# Mutating a minibinder against a SUMO-like protein from Rhodamnia argentea

Target, small ubiquitin-related modifier 1-like: MPASTDDGAGKISIRVRGQDDRVLFFKINPRVRLSKMFNIFCERRQLDVHTVQFLYEGNRITGRYTPYGLGMEDGAEICAFVHQSGGGRQQQDCRIPC

Starting minibinder, 64 residues: SEAMRRIARFRRESETASEAEFSRLWNANIAWLERQPESPEVEALPDLLALGLVAFAQRQRAQQ

Predicted structure:
């Protein structure tokens, strides 16, 4: 079994799931603010970060928080939804709490 | 200060909130926080709000 290790010491894995159900995985220091991770997610998905809302356990979170301050543990999942002015719905049979 | 009064109100109201009401209170305070200009006082507010989230989660578990 891989024991783990080294470059990952003290980091946790967080998965960010987009509306298209695709997931990006990040491994970050739990005491660092989430803003950089959110910017990277949006860059990779060609989204404007100002149009995206992030949810953790049904609650909106922002880049000002750290995983540690929110009580996240290894394997935490964050869901990303594009804020739409027109008609998109996020609550239709959506996975909870994401 | 206004910030401390909001934190106190949030903590008081969340003590008896349902899960749906808690989400509403939490999301309103997150939106308010995003509108605040940067300052040393504002930098502490995320942690203060998160204490309420952790406390709510603990109360929900104790009632299960």
């Amino acid at each position: 079994m891989p024991a783990s290790t080294d470059d990952g010491a003290g980091k946790i894995s967080i998965r960010v799931r987009g509306q298209d159900d695709r997931v990006l995985f990040f491994k970050i220091n739990p005491r660092v603010r989430l803003s950089k991770m959110f910017n990277i997610f949006c860059e990779r998905r060609q989204l404007d970060v100002h149009t995206v809302q992030f949810l953790y356990e049904g609650n909106r979170i922002t880049g000002r928080y750290t995983p540690y301050g929110l009580g996240m543990e290894d394997g935490a999942e964050i869901c990303a939804f594009v804020h739409q002015s027109g008609g998109g719905r996020q609550q239709q049979d959506c996975r909870i709490p994401c | 200060s206004e910030a401390m009064r909001r934190i106190a109100r949030f903590r008081r109201e969340s003590e008896t909130a349902s899960e749906a009401e808690f989400s509403r209170l939490w999301n309103a305070n997150i939106a308010w926080l995003e509108r605040q200009p940067e300052s040393p006082e504002v930098e502490a507010l995320p942690d203060l709000l998160a204490l309420g989230l952790v406390a709510f989660a603990q109360r929900q578990r104790a009632q299960q």

The site consisted mostly of target loops. Y56, Y65 and the helical residue L70 offered surfaces for nonpolar packing, while E57, N59, T62 and the arginines R33, R60 and R64 offered polar or charged partners.

The binder approached with helices 2 and 3. On helix 2, W26 lay against target N59, Y65 and L70, and I30 against target R60 and Y65. Binder S23 hydrogen-bonded to target N59, and binder W26 and N27 to the backbone of target R60, whose side chain formed a salt bridge with binder E34. On helix 3, P46, A50 and L53 rested along target R64, Y65 and L70.

Nothing here was measured: every structure and effect came from a model that predicts structures. Each variant was built on the best design so far, the incumbent, and compared with it.

## A50W

With A50W, predicted affinity fell sharply. The binder's alanine on helix 3 had rested its methyl group on target Y65, and the tryptophan variant could not be placed reliably on the target. The likely reason was that the helix ran too close to the surface to admit an indole ring. The starting design remained the incumbent.

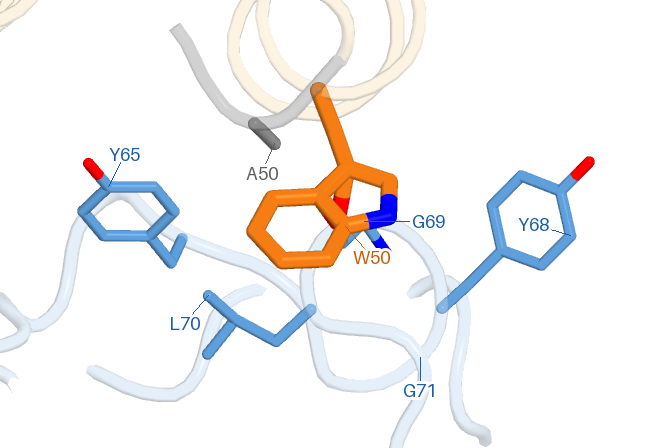
Binder mutation A50W, with the old side chain in gray, the new one in orange and target Y65, Y68, G69, L70 and G71 in blue. Dashes in these pictures mark polar contacts in a single prediction; some don't hold up in repeat predictions, and the text doesn't count them.

## W26F, I30R, P46R and L53R

Together, W26F, I30R, P46R and L53R had a large negative predicted effect and were discarded. The original residues had covered the patch around target Y65 and L70, and no dependable binding arrangement emerged without them. Trading nonpolar side chains for arginines near target R60 and R64 may have both spoiled packing and added repulsion, but no single mutation could be blamed.

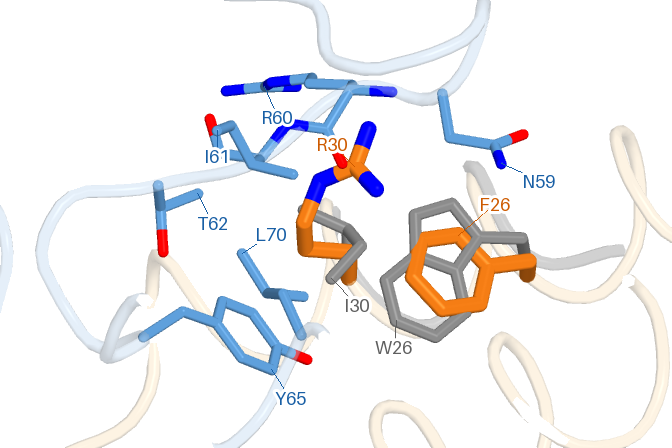
W26F and I30R superimposed on the earlier design's pose, with target N59, R60, I61, T62, Y65 and L70.

## A57R

The A57R variant was predicted to bind more tightly and became the incumbent. Alanine at this helix 3 position had made no consistent contact. The longer arginine reached target E57, lying against it and forming a salt bridge, and also hydrogen-bonded to target N59. The gain plausibly came from extending the interface to an acidic spot in an otherwise arginine-rich site.

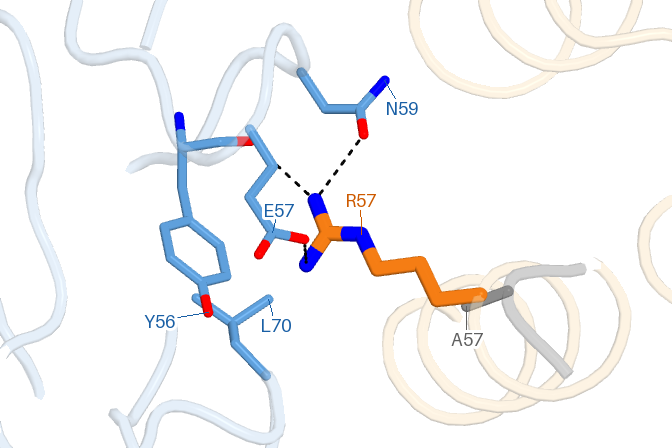
A57R beside target Y56, E57, N59 and L70.

## L33M and L53A

The modelled interaction became much weaker with L33M and L53A, so neither was kept. Binder L33 had only grazed target R64 and Y65, as had binder L53 with target N59 and L70, yet the variant's position on the target was uncertain. Such light contacts explained little; the leucines may also have supported the binder's own helix packing.

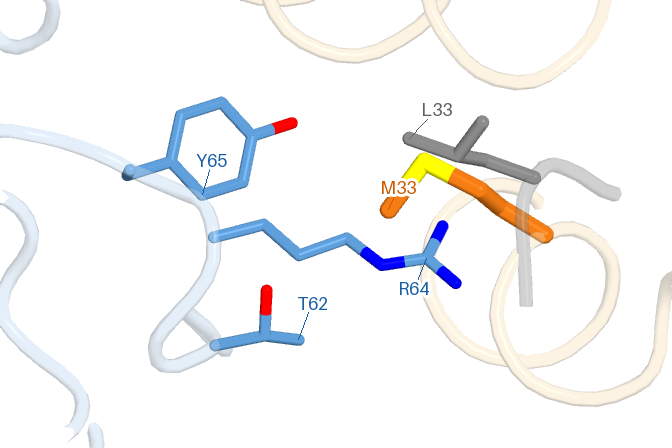
L33M near target T62, R64 and Y65.

## W26F

On its own, W26F was predicted to destabilize the complex greatly. Tryptophan had packed against target N59 and Y65 and hydrogen-bonded to the backbone of target R60; with phenylalanine, the model found no convincing placement. Phenylalanine is smaller and lacks the indole NH, suggesting that this incumbent depended on the larger ring, its hydrogen bond or both. The mutation was set aside.

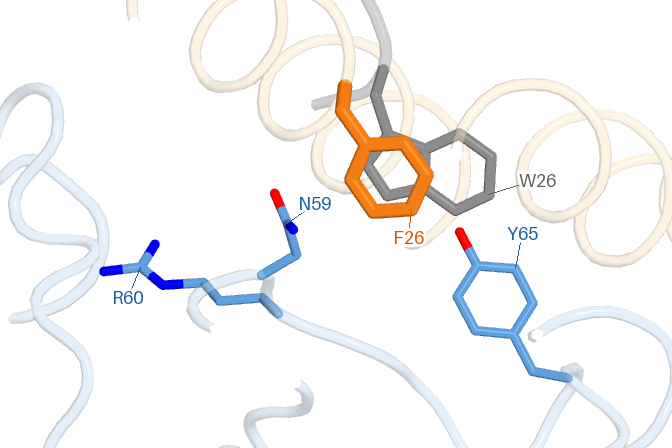
W26F with target N59, R60 and Y65.

## P46D

P46D lowered predicted affinity steeply and was dropped. The proline on helix 3 had sat against target R64 and Y65, whereas the aspartate variant had no well-defined bound arrangement. A carboxylate might seem suited to a nearby arginine, but burying a charge against tyrosine is costly, and this position probably needed a nonpolar surface.

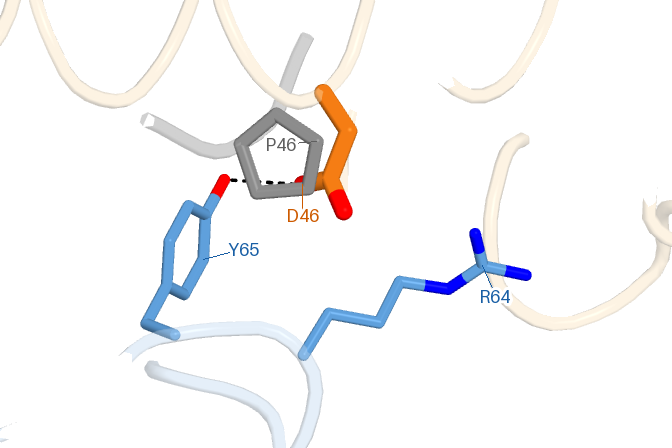
P46D next to target R64 and Y65.

## V54L

Predicted affinity was essentially unchanged by V54L. Valine on helix 3 had packed against target L70, while leucine only skimmed target G69, L70 and G71. The extra carbon apparently bought no useful packing, and the incumbent kept its valine.

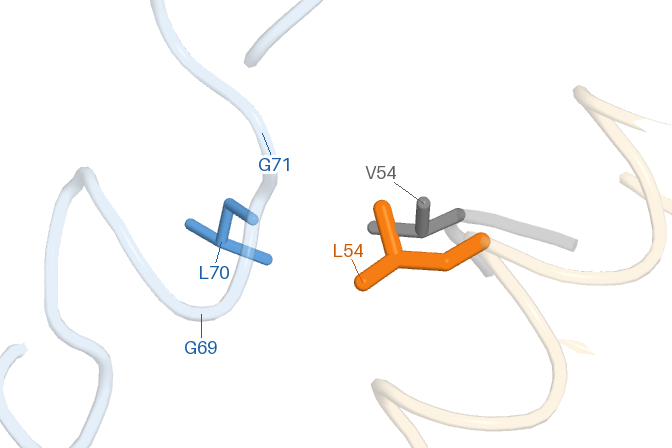
V54L alongside target G69, L70 and G71.

## W26F, I30Q, P46F and L53F

Combining W26F, I30Q, P46F and L53F made the modelled interaction stronger, and all four joined A57R in the incumbent. Binder F26 still met target N59 but lost tryptophan's packing with Y65 and its hydrogen bond to the R60 backbone. Where binder I30 had simply lain against target Y65, Q30 also hydrogen-bonded to it and reached target T62. Binder F46 took over proline's contacts with target R64 and Y65, and F53 turned leucine's glancing contacts into packing against target Y56, N59 and L70.

Elsewhere, binder E38 and E43 gained salt bridges to target R64, and binder R57 exchanged its hydrogen bond to target N59 for one to the backbone of target G71. Since W26F alone had been unfavorable, its companions presumably compensated, although their shares could not be separated.

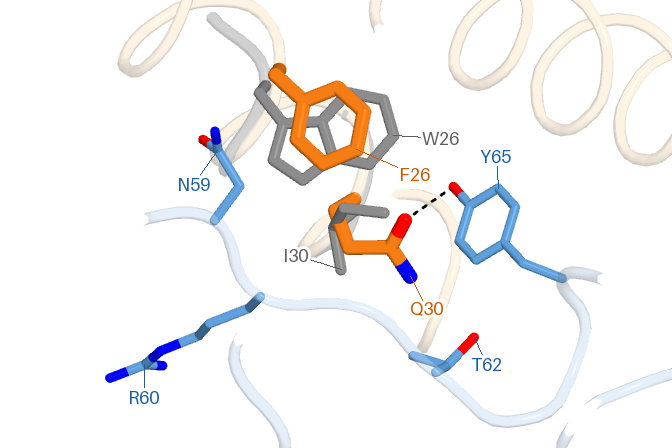
I30Q and W26F with target N59, R60, T62 and Y65.

## A8E and E43D

Predicted affinity rose with A8E and E43D, and both were carried forward. Position 8, on binder helix 1, made no lasting target contact before or after. Binder E43 had formed salt bridges with target R33 and R64, and the shorter D43 kept only the latter.

Meanwhile, binder D47 paired with target R33, binder Q30 hydrogen-bonded to the backbone of target R60, and binder A50 reached target G69. Binder E38 lost its salt bridge to target R64. The acidic residues may have settled into a better match with the arginines, but neither mutation was tested alone.

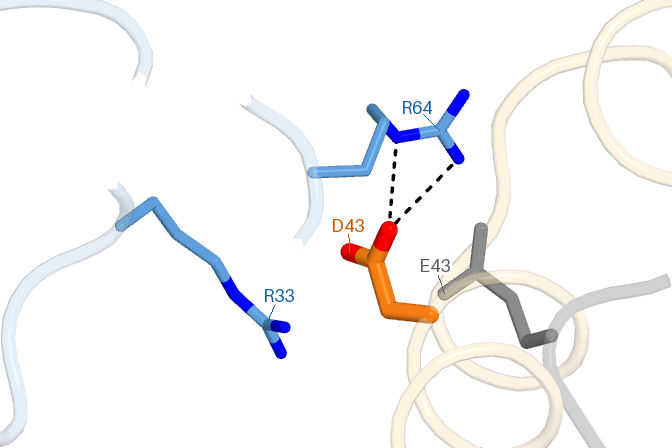
E43D with target R33 and R64.

## Q30V

The Q30V variant was predicted to bind much more weakly. Glutamine had packed against target T62 and Y65 while hydrogen-bonding to Y65 and the R60 backbone; valine merely brushed those residues. Binder N27 picked up a hydrogen bond to that backbone, but binder D47 lost target R33, and binder A50 lost target G69 and L70. Glutamine's reach and amide group therefore seemed to help seat the wider interface, and it stayed.

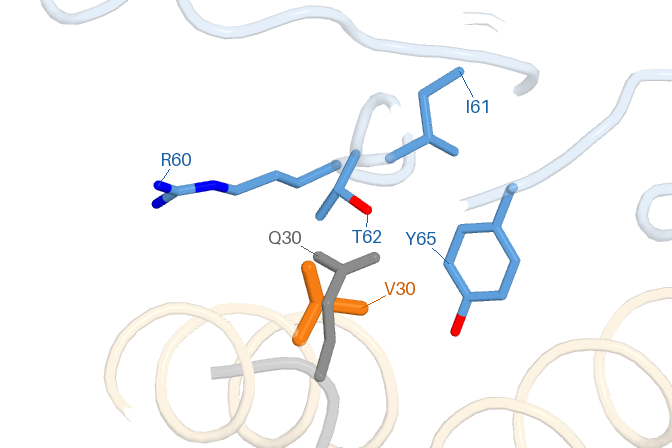
Q30V beside target R60, I61, T62 and Y65.

## R35S

R35S had a roughly neutral predicted effect and was not adopted. Neither arginine nor serine at this helix 2 position engaged the target consistently, which probably explained why a change of both size and charge mattered so little.

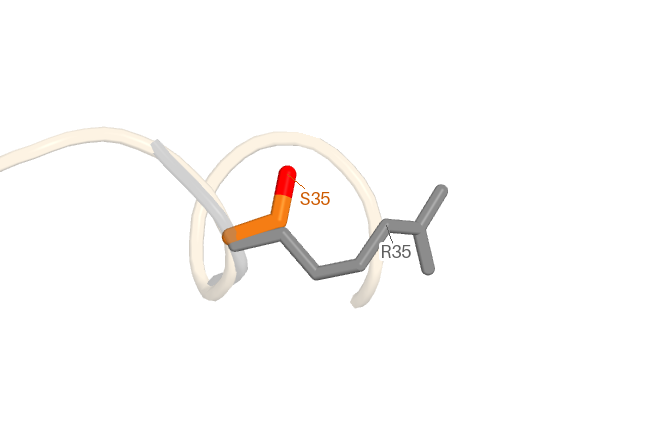
R35S on the binder, with no target residue close enough to draw.

## R11Y, Q30R, L48F and L51F

The set R11Y, Q30R, L48F and L51F was predicted to destabilize the complex severely, and the incumbent stood. Binder R11 and L48 had lacked regular target contacts, and L51 had only just reached target G69. The variant gave no trustworthy bound structure to inspect. Replacing the hydrogen-bonded Q30 with a positive charge beside target R60 was a plausible cause, though the new aromatic residues could also have disturbed the fold.

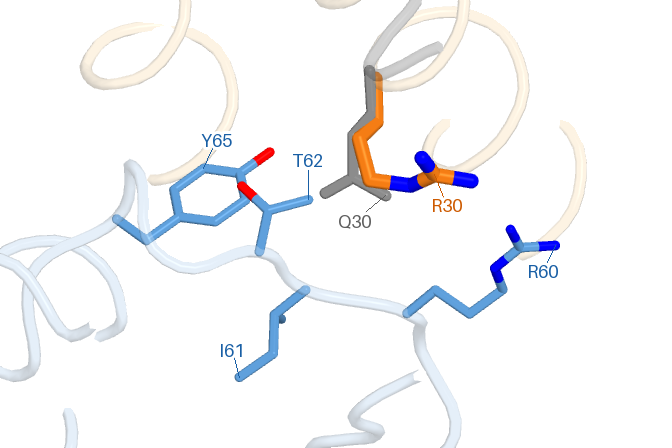
Q30R near target R60, I61, T62 and Y65.

## N27S, F46W, A50T and F53V

A large fall in predicted affinity followed N27S, F46W, A50T and F53V, and none was retained. Binder N27 had been a marginal contact, but the others had formed a strip along helix 3: F46 on target R64 and Y65, A50 on target Y65, G69 and L70, and F53 on target Y56, E57, N59 and L70. The model could no longer settle on a placement. Enlarging two of these side chains while shrinking the third may have spoiled the fit.

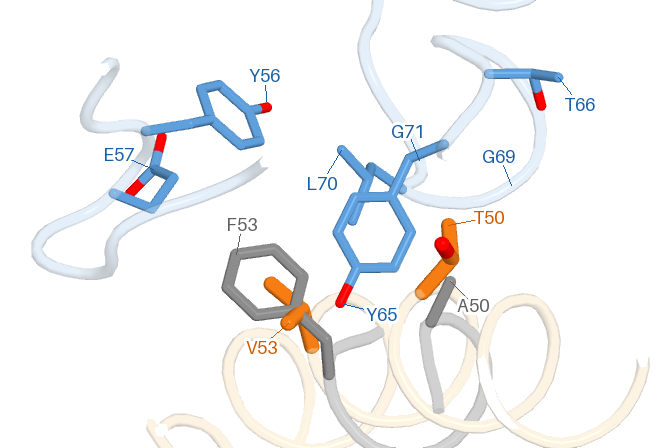
F53V and A50T superimposed on the earlier design's pose, with target Y56, E57, Y65, T66, G69, L70 and G71.

## F26M and F46L

With F26M and F46L, the modelled interaction became far weaker, so both phenylalanines stayed. Binder F26 had packed against target N59 and Y65, while methionine scarcely reached N59. Binder L46 preserved the contacts with target R64 and Y65.

The surrounding interface shifted: binder S23, Q30 and D43 lost interactions with target N59, T62 and R64, respectively. The backbones of binder L33 and Q36 gained hydrogen bonds to target R64, and binder E38 paired with target R33. One or both rings may have been holding the helices in position.

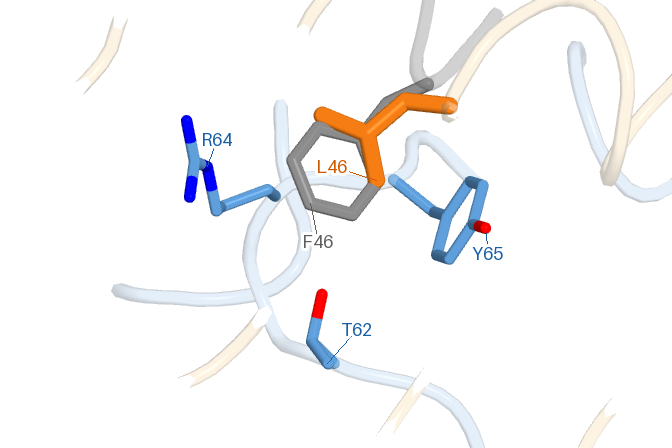
F46L with target T62, R64 and Y65.

## E34D and F46N

The predicted effect of E34D with F46N was strongly negative, and the pair was rejected. Binder D34 kept the salt bridge to target R60 but no longer packed against T62; binder N46 kept target Y65 but lost R64. Binder D47 also parted from target R33, and binder A50 from target L70. Both replacements were smaller, so lost packing was a reasonable explanation, whichever mattered more.

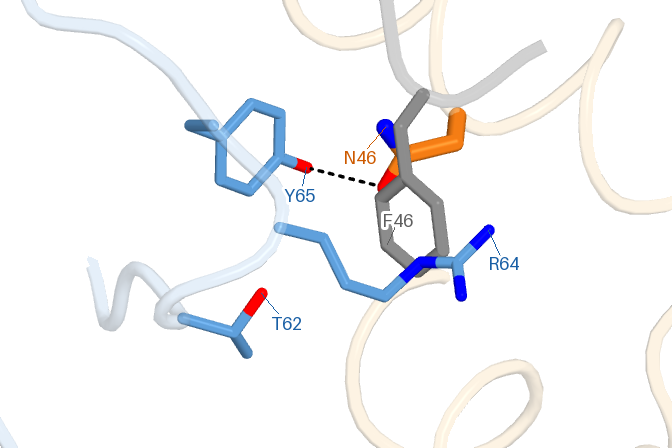
F46N beside target T62, R64 and Y65.

## A28E

A28E lowered predicted affinity and was left out. Neither residue at this helix 2 position held a contact with the target. Even so, binder Q30 traded its hydrogen bond to the target R60 backbone for simple packing, binder D47 lost target R33, and binder A50 lost target G69. The effect appeared indirect, and the contacts did not reveal its cause.

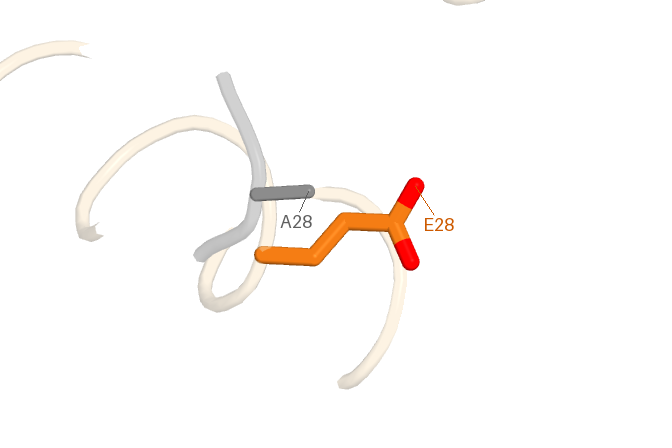
A28E on the binder, with no target residue near enough to show.

## The resulting design and what the target favored

The best design carried A8E, W26F, I30Q, E43D, P46F, L53F and A57R. Its interface was modelled with confidence, and it was predicted to bind much more tightly than the start.

Final sequence: SEAMRRIERFRRESETASEAEFSRLFNANQAWLERQPESPEVDALFDLLALGFVAFRQRQRAQQ

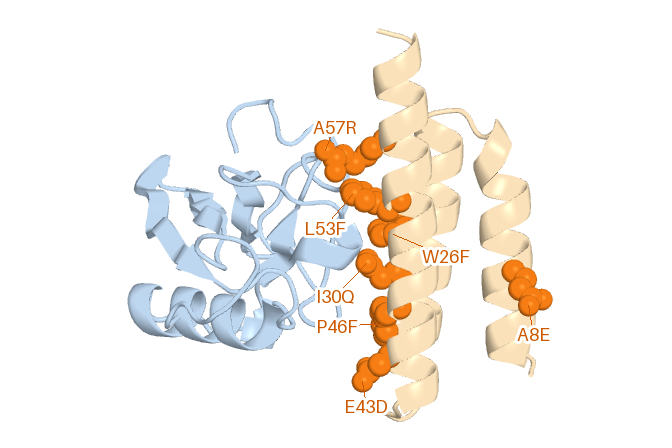
The whole final complex, with the target in pale blue, the binder in pale orange and side chains that differ from the start as orange spheres.

The predictions favored a nonpolar center built from binder F26, F46 and F53, spanning target Y56, N59, R64, Y65 and L70. They favored a small side chain at binder position 50, close against target Y65, and accepted either valine or leucine at 54. At position 30 they preferred glutamine, which could both pack and hydrogen-bond.

Around that center, the favored design matched polarity locally: binder E34, D43 and D47 faced target R60, R64 and R33, respectively, binder R57 faced target E57, and binder S23 hydrogen-bonded to target N59.

The clearest things to avoid were tryptophan at binder position 50, aspartate at 46, valine at 30 and, less severely, glutamate at 28. Combined mutations also cautioned against placing arginines near the target's own or shrinking the aromatic residues. Phenylalanine at 26 was favored only alongside changes at 30, 46 and 53, so the predictions supported choosing those side chains together.